Designing a minibinder for a PA2817 family protein

The target is a PA2817 family protein from Teredinibacter, and the sequence used here may be just one domain of it.

Target sequence: MSDVLGAEYRDFHQQLVIELQAKIKTLPPFNSTETGIIDPDNALFVTRLNALASDLNAQEDGVPLGQWLVSNVIMRYPHITPEIPRDLFWFFGGDCMHFLGEEEIEKFQQLEEAFHDNTATSDNPHTYASLRTALFGVRKLFKAP

Starting binder, 63 residues: MKTLSELLQERRFALYFIGYLNKEIKSGNLSDEEVKIYQEMIEILKKEVKELFKEIKEAIKNL

Modelled complex:
Amino acid sequence: MSDVLGAEYRDFHQQLVIELQAKIKTLPPFNSTETGIIDPDNALFVTRLNALASDLNAQEDGVPLGQWLVSNVIMRYPHITPEIPRDLFWFFGGDCMHFLGEEEIEKFQQLEEAFHDNTATSDNPHTYASLRTALFGVRKLFKAP
Amino acid sequence: MKTLSELLQERRFALYFIGYLNKEIKSGNLSDEEVKIYQEMIEILKKEVKELFKEIKEAIKNL
């Protein structure tokens, strides 16, 4: 994977995938080790989830894999859909982006602009996570529009 | 017709490249002429980012 996305930006999303992986494994049908390979579709999903969580940046196919995983949650495991951080809808792109509101889309684009400008021009740059908190943080605790 | 994923990647690349060019200008290793060229490239890229912002919003509406 190229440096185009920057290491910190990618590490932030890698951590979200790892946290999502851990959460998914607590939910049906993935919370049972005794039935782990009964359904080949569930086995394939877990295999691909584990691959993405191990290294989001390892292959040029990380974004398509993420899109596949999100689409599969929506289609096959809709009870898991609320557990997907909205940042991942934005990061992977694709059809799932219709879940994002217009204000969220604008804020995600502003966040990426601020991050790349901040890291290029500041001697003491803010982290991606801190910039995200500034745009979505305390005010985000109230309802999104 | 570009996909939403392609539009997102193009915008991210443009933002990254603006950052790279700004970093090179800040480095102090460029001649005055090179700085001027990089600044012009940055302005072109900023315009592209604004257009991609609109294109991404339009593409999402069609999902």

The site is mostly helical. It includes the target's nonpolar Trp90, Phe91, Met97 and Ile105, an acidic stretch bearing Glu106, Glu112, Glu113 and Asp117, and loop residues such as Val4, Leu5 and Gly94. The binder meets it with two helices. All structures and outcomes here are computed, so they describe how good an interface is predicted to be, with no experiment behind them. Every mutation is in the binder, and each step is made on, and compared with, the best design so far, called the current lead.

1. What happens when F53L puts a smaller side chain in the binder's second helix? The mutation is predicted to destabilize the complex. Phe53 rests against the target's Glu106 and Gln109, whereas the leucine variant cannot be placed on the target with confidence. A flat ring may cover that surface better than a branched chain, but the uncertain structure cannot confirm it.

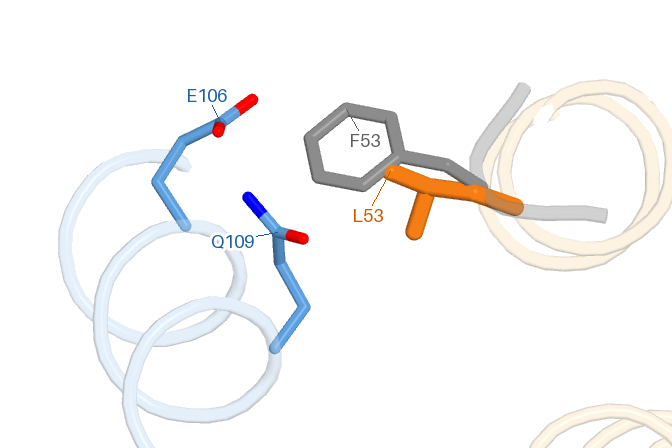
F53L is shown near Glu106 and Gln109, with the old side chain gray, the new one orange and target residues blue. Dashes in these pictures mark polar contacts in a single prediction; the text goes by what most predictions agree on, which may be fewer bonds.

2. How does the binder fare with Y16K and F53T together? The calculation disfavors the pair. Tyr16, in the first helix, lies against the target's Asp3, Val4 and His116; lysine keeps only His116 and brings its positive charge near the target's Arg10. Thr53 merely grazes the target's Gln109 and Glu113. Charge repulsion, the missing ring at 53 or both could be responsible.

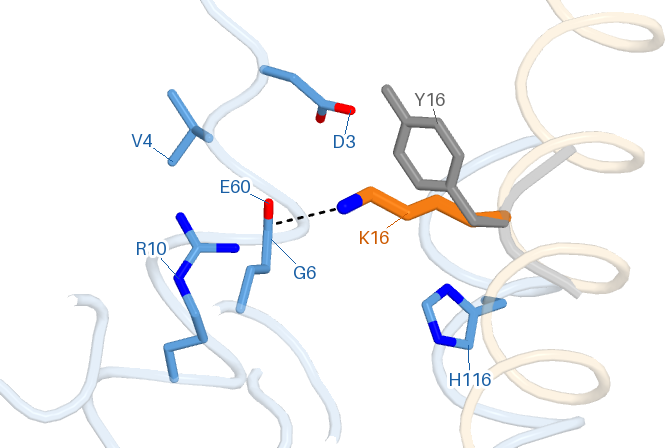
Y16K is shown with target residues including Asp3, Val4, Arg10 and His116.

3. And if F53L is combined with K57R, also in the second helix? This too is predicted to destabilize the complex. Lys57 forms salt bridges with the target's Glu102 and Glu106, and arginine could in principle do likewise, but the variant's position on the target is uncertain. Since F53L is disfavored alone, we learn little about arginine.

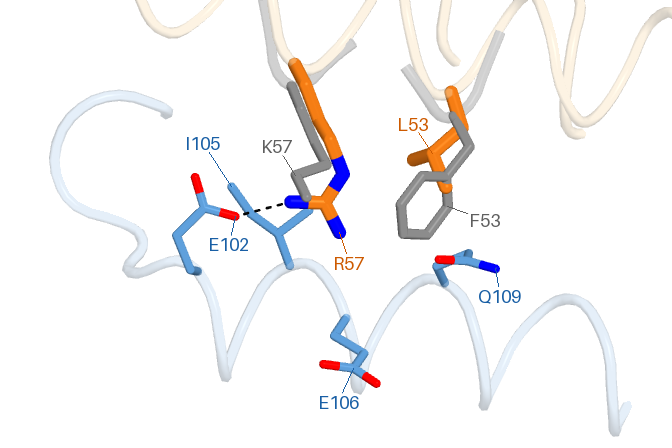
K57R and F53L are shown with the target's Glu102, Ile105, Glu106 and Gln109.

4. What do L4I and K23D, both in the first helix, do to the complex? Its predicted stability is essentially unchanged. Ile4 keeps leucine's contact with the target's Met97 and also meets Gly94. Lys23 only brushes the target's Ala120, and aspartate makes no lasting contact. A like-sized hydrophobic swap and a peripheral charge reversal seem tolerable together, though neither is kept.

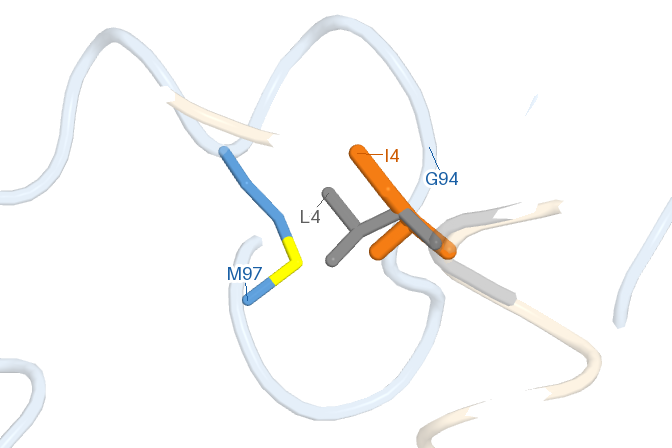
L4I is shown beside the target's Gly94 and Met97.

5. Does E40D, which shortens an acidic side chain in the second helix, matter? The calculation is indifferent to it. Neither Glu40 nor Asp40 has a persistent partner on the target, so there is presumably little to gain or lose. The starting design remains the current lead.

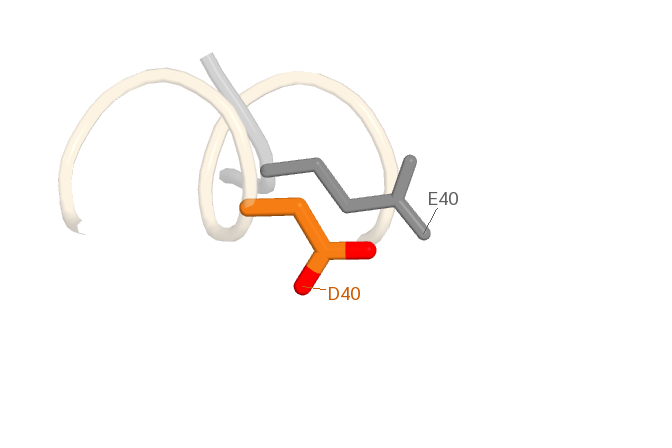
E40D is shown with no target residue close enough to be drawn.

6. What follows from pairing L4F with Y16D? The complex is predicted to be greatly destabilized. Leu4 touches the target's Met97 and Tyr16 its Asp3, Val4 and His116, but no reliable binding arrangement emerges once they are replaced. A ring might be too bulky at 4, or aspartate at 16 might be repelled by the target's Asp3; both are conjectures.

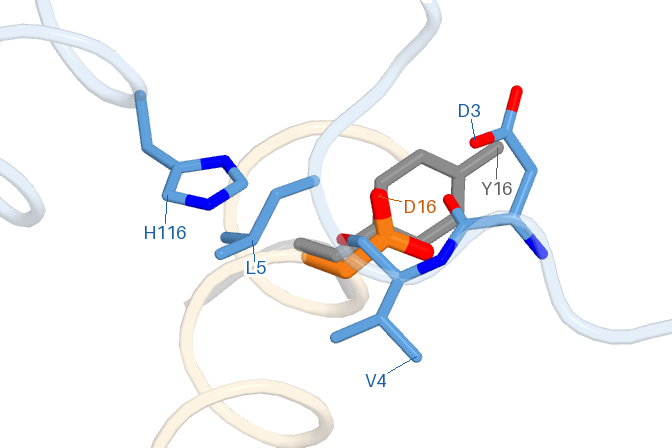
Y16D is shown with the target's Asp3, Val4, Leu5 and His116.

7. How about M1S at the binder's tip, with L8Q in the first helix? The calculation favors the pair, which enters the current lead. Gln8 preserves leucine's contacts with the target's Trp90 and Met97 and adds a hydrogen bond to the Trp90 backbone. Nearby, the binder's Arg11 settles against Trp90 and trades its salt bridge from the target's Glu113 to Glu112. Position 1 has no regular contact either way, so glutamine is the likelier contributor, although it is not tested alone.

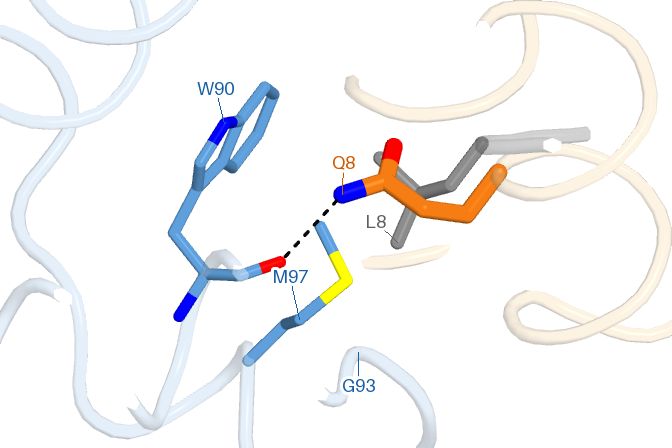
L8Q is shown with the target's Trp90, Gly93 and Met97.

8. Can the calculation tell two isomers apart in I60L, near the end of the second helix? It can: the mutation is predicted to stabilize the complex and is carried forward. Ile60 touches the target's Met97, His98 and Ile105, while Leu60 keeps only Met97 and His98. Elsewhere, the binder's Arg12 comes to rest against the target's Tyr9. These contacts do not readily explain the gain; leucine's greater preference for helices may contribute.

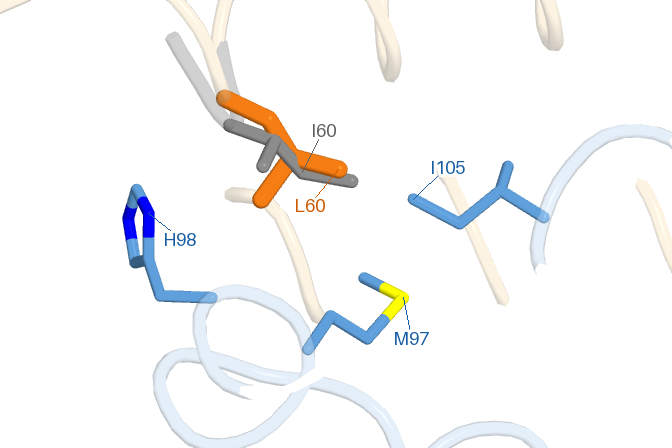
I60L is shown with the target's Met97, His98 and Ile105.

9. What is the effect of L4V and N22T, at opposite ends of the first helix? They are strongly disfavored by the calculation. Val4 still meets the target's Gly94 but no longer reaches Met97, which the binder's Gln8 also loses. Thr22 stays against the target's Ala120 without asparagine's hydrogen bond to Asp117. Each new side chain may be too short for its job, and their effects cannot be separated.

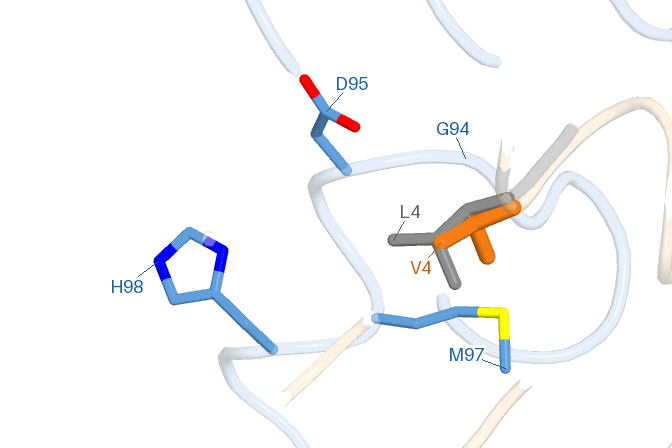
L4V is shown with the target's Gly94, Asp95, Met97 and His98.

10. Where do Y16G and K26L, both in the first helix, take us? Together they are predicted to stabilize the complex, and both join the current lead. By now Tyr16 only skims the target's Asp3, Leu5 and His116, and glycine's contact is similarly faint. Lysine and leucine at 26 both lie lightly against the target's Thr119 and Ser122. The binder's Ile56 newly meets the target's Met97. Removing a large ring may let the helices settle differently, but the local contacts offer no clear explanation.

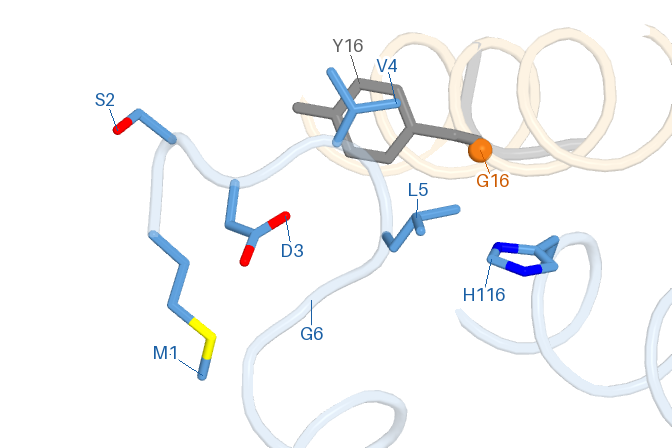
Y16G is shown with target residues including Asp3, Val4, Leu5 and His116.

11. What if Q8V puts a small hydrophobic residue at position 8? A large destabilization is predicted. Valine keeps contact with the target's Met97 but loses Trp90, including the backbone hydrogen bond that its side chain cannot make. The binder's Arg11 and Asn22 also lose their hydrogen bonds to the target's Gln109 and Asp117. Leucine and glutamine both reach Trp90, so length probably matters here as well as polarity.

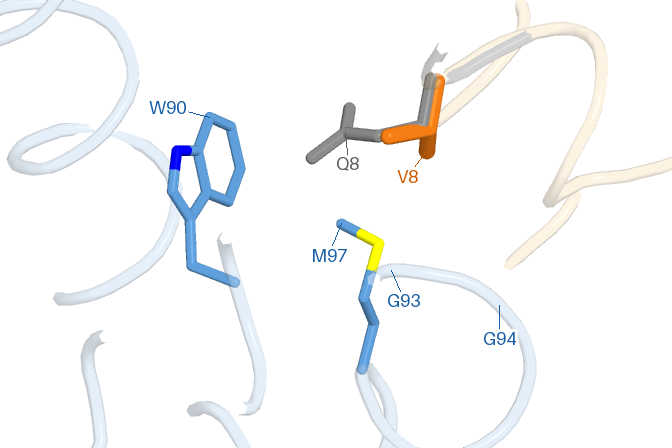
Q8V is shown with the target's Trp90, Gly93, Gly94 and Met97.

12. How is G19L in the first helix received, alongside K46N in the second? The calculation heavily disfavors the combination. Gly19 hardly meets the target's His116, whereas leucine contacts Leu5, His116, Thr119 and Ala120 and forms a backbone hydrogen bond with His116. However, Asn46 gives up lysine's salt bridge to the target's Asp117, and the binder's Leu4 and Gln8 both leave Met97. The added bulk may pry the helix away, or the lost charge pair may be decisive.

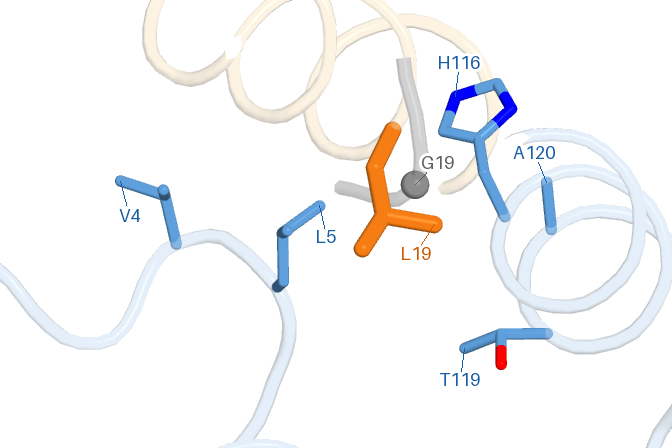
G19L is shown with the target's Val4, Leu5, His116, Thr119 and Ala120.

13. What does L63N do at the binder's C-terminus? It leaves predicted stability about where it was. Leu63 leans on the target's His98, and asparagine retains only a glancing contact. This terminal interaction appears to contribute little, and the current lead keeps leucine.

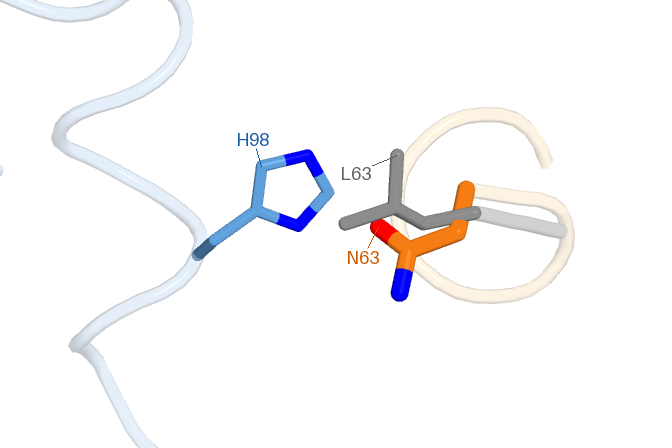
L63N is shown beside the target's His98.

14. And the same exchange in the first helix, L26N? The calculation sees no real difference. Leucine's light touch on the target's Thr119 and Ser122 disappears with asparagine, which is not adopted. This suggests that the gain in step 10 does not depend on leucine itself, although removing lysine could still have helped.

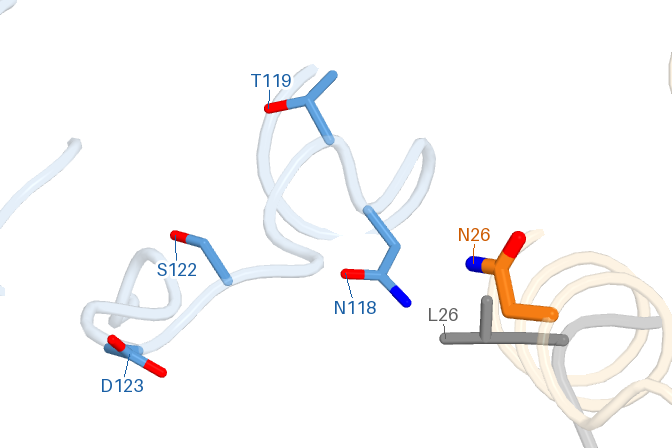
L26N is shown with the target's Asn118, Thr119, Ser122 and Asp123.

15. How does a larger ring, F53W, compare? It is predicted to destabilize the complex severely. Tryptophan touches the same target residues that phenylalanine now does: Trp90, Ile105, Glu106 and Gln109. The losses lie in the first helix, where the binder's Arg11 and Asn22 lose their hydrogen bonds to the target's Gln109 and Asp117, and Leu15 leaves Glu112. With leucine also disfavored, this position seems to need a close match in size and shape.

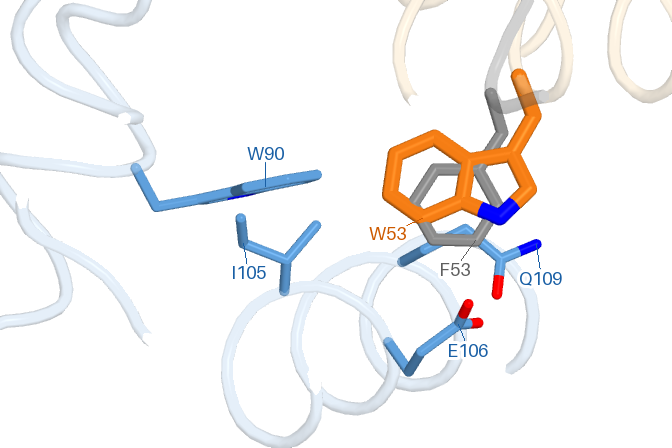
F53W is shown with the target's Trp90, Ile105, Glu106 and Gln109.

16. What comes of R11S with L26K, which restores the original lysine? The pair is disfavored by the calculation. Arg11 lies against the target's Trp90, hydrogen-bonds to Gln109 and forms a salt bridge with Glu112; serine only just reaches Gln109. Lys26 skirts the target from Ala120 to Asp123, and the binder's Phe53 loses Trp90. The missing arginine is the more plausible cause, though lysine may share in it.

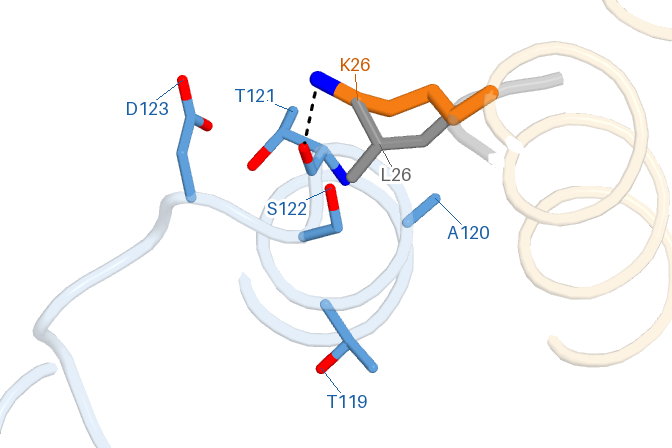
L26K is shown with the target's Thr119, Ala120, Thr121, Ser122 and Asp123.

17. Does N22H shift the balance? Predicted stability stays much the same, and the mutation is not kept. Asn22 hydrogen-bonds to the target's Asp117 and His116 backbone and touches Ala120. Histidine loses the latter two but keeps the Asp117 bond and rests against Asp117 and Thr119. Given that threonine lacks this bond in step 9, a donor that reaches Asp117 may be what counts.

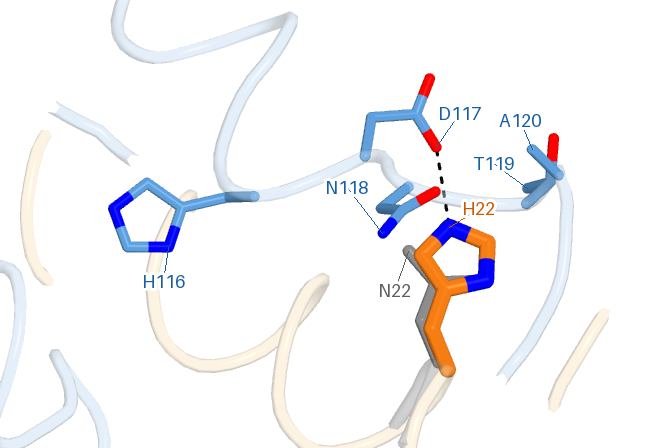
N22H is shown with the target's His116, Asp117, Asn118, Thr119 and Ala120.

The best design overall is the one from step 10, carrying M1S, L8Q, Y16G, K26L and I60L. The calculation favors it over the start by a wide margin and models its interface with confidence.

Final binder: SKTLSELQQERRFALGFIGYLNKEILSGNLSDEEVKIYQEMIEILKKEVKELFKEIKEALKNL

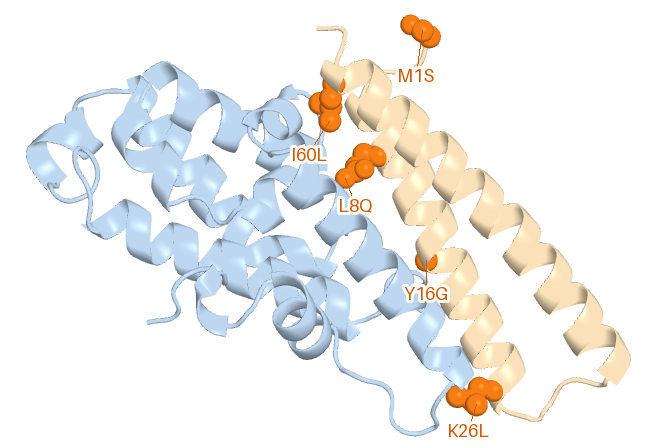
The final complex is shown with the target pale blue, the binder pale orange and the side chains that differ from the start as orange spheres.

So what does this target want from a binder? Around its Trp90 and Met97, the predictions favor medium-sized side chains: leucine or isoleucine at binder position 4, leucine at 60, and glutamine at 8, which can also bond to the Trp90 backbone. At 53 they favor phenylalanine over both leucine and tryptophan.

Along the target's acidic stretch, the favored design places Arg11 by Glu112, Lys46 by Asp117, Lys50 by Glu113 and Lys57 by Glu106, with a hydrogen-bond donor, asparagine or histidine, at 22. The binder's Ser5, Arg12 and Leu15 also carry the modelled interface, meeting the target's Gln67, Phe91 and His116 respectively, but are never varied. Glycine occupies 16 and 19, while 26, 40 and 63 tolerate the single mutations tried.

The predictions argue most directly against valine at 8 and against resizing the ring at 53. On the weaker evidence of paired mutations, they also discourage valine or phenylalanine at 4, a charge at 16, bulk at 19, threonine at 22, and removing the positive charge at 11 or 46. Added contact at one position is not necessarily favored when interactions elsewhere are lost with it.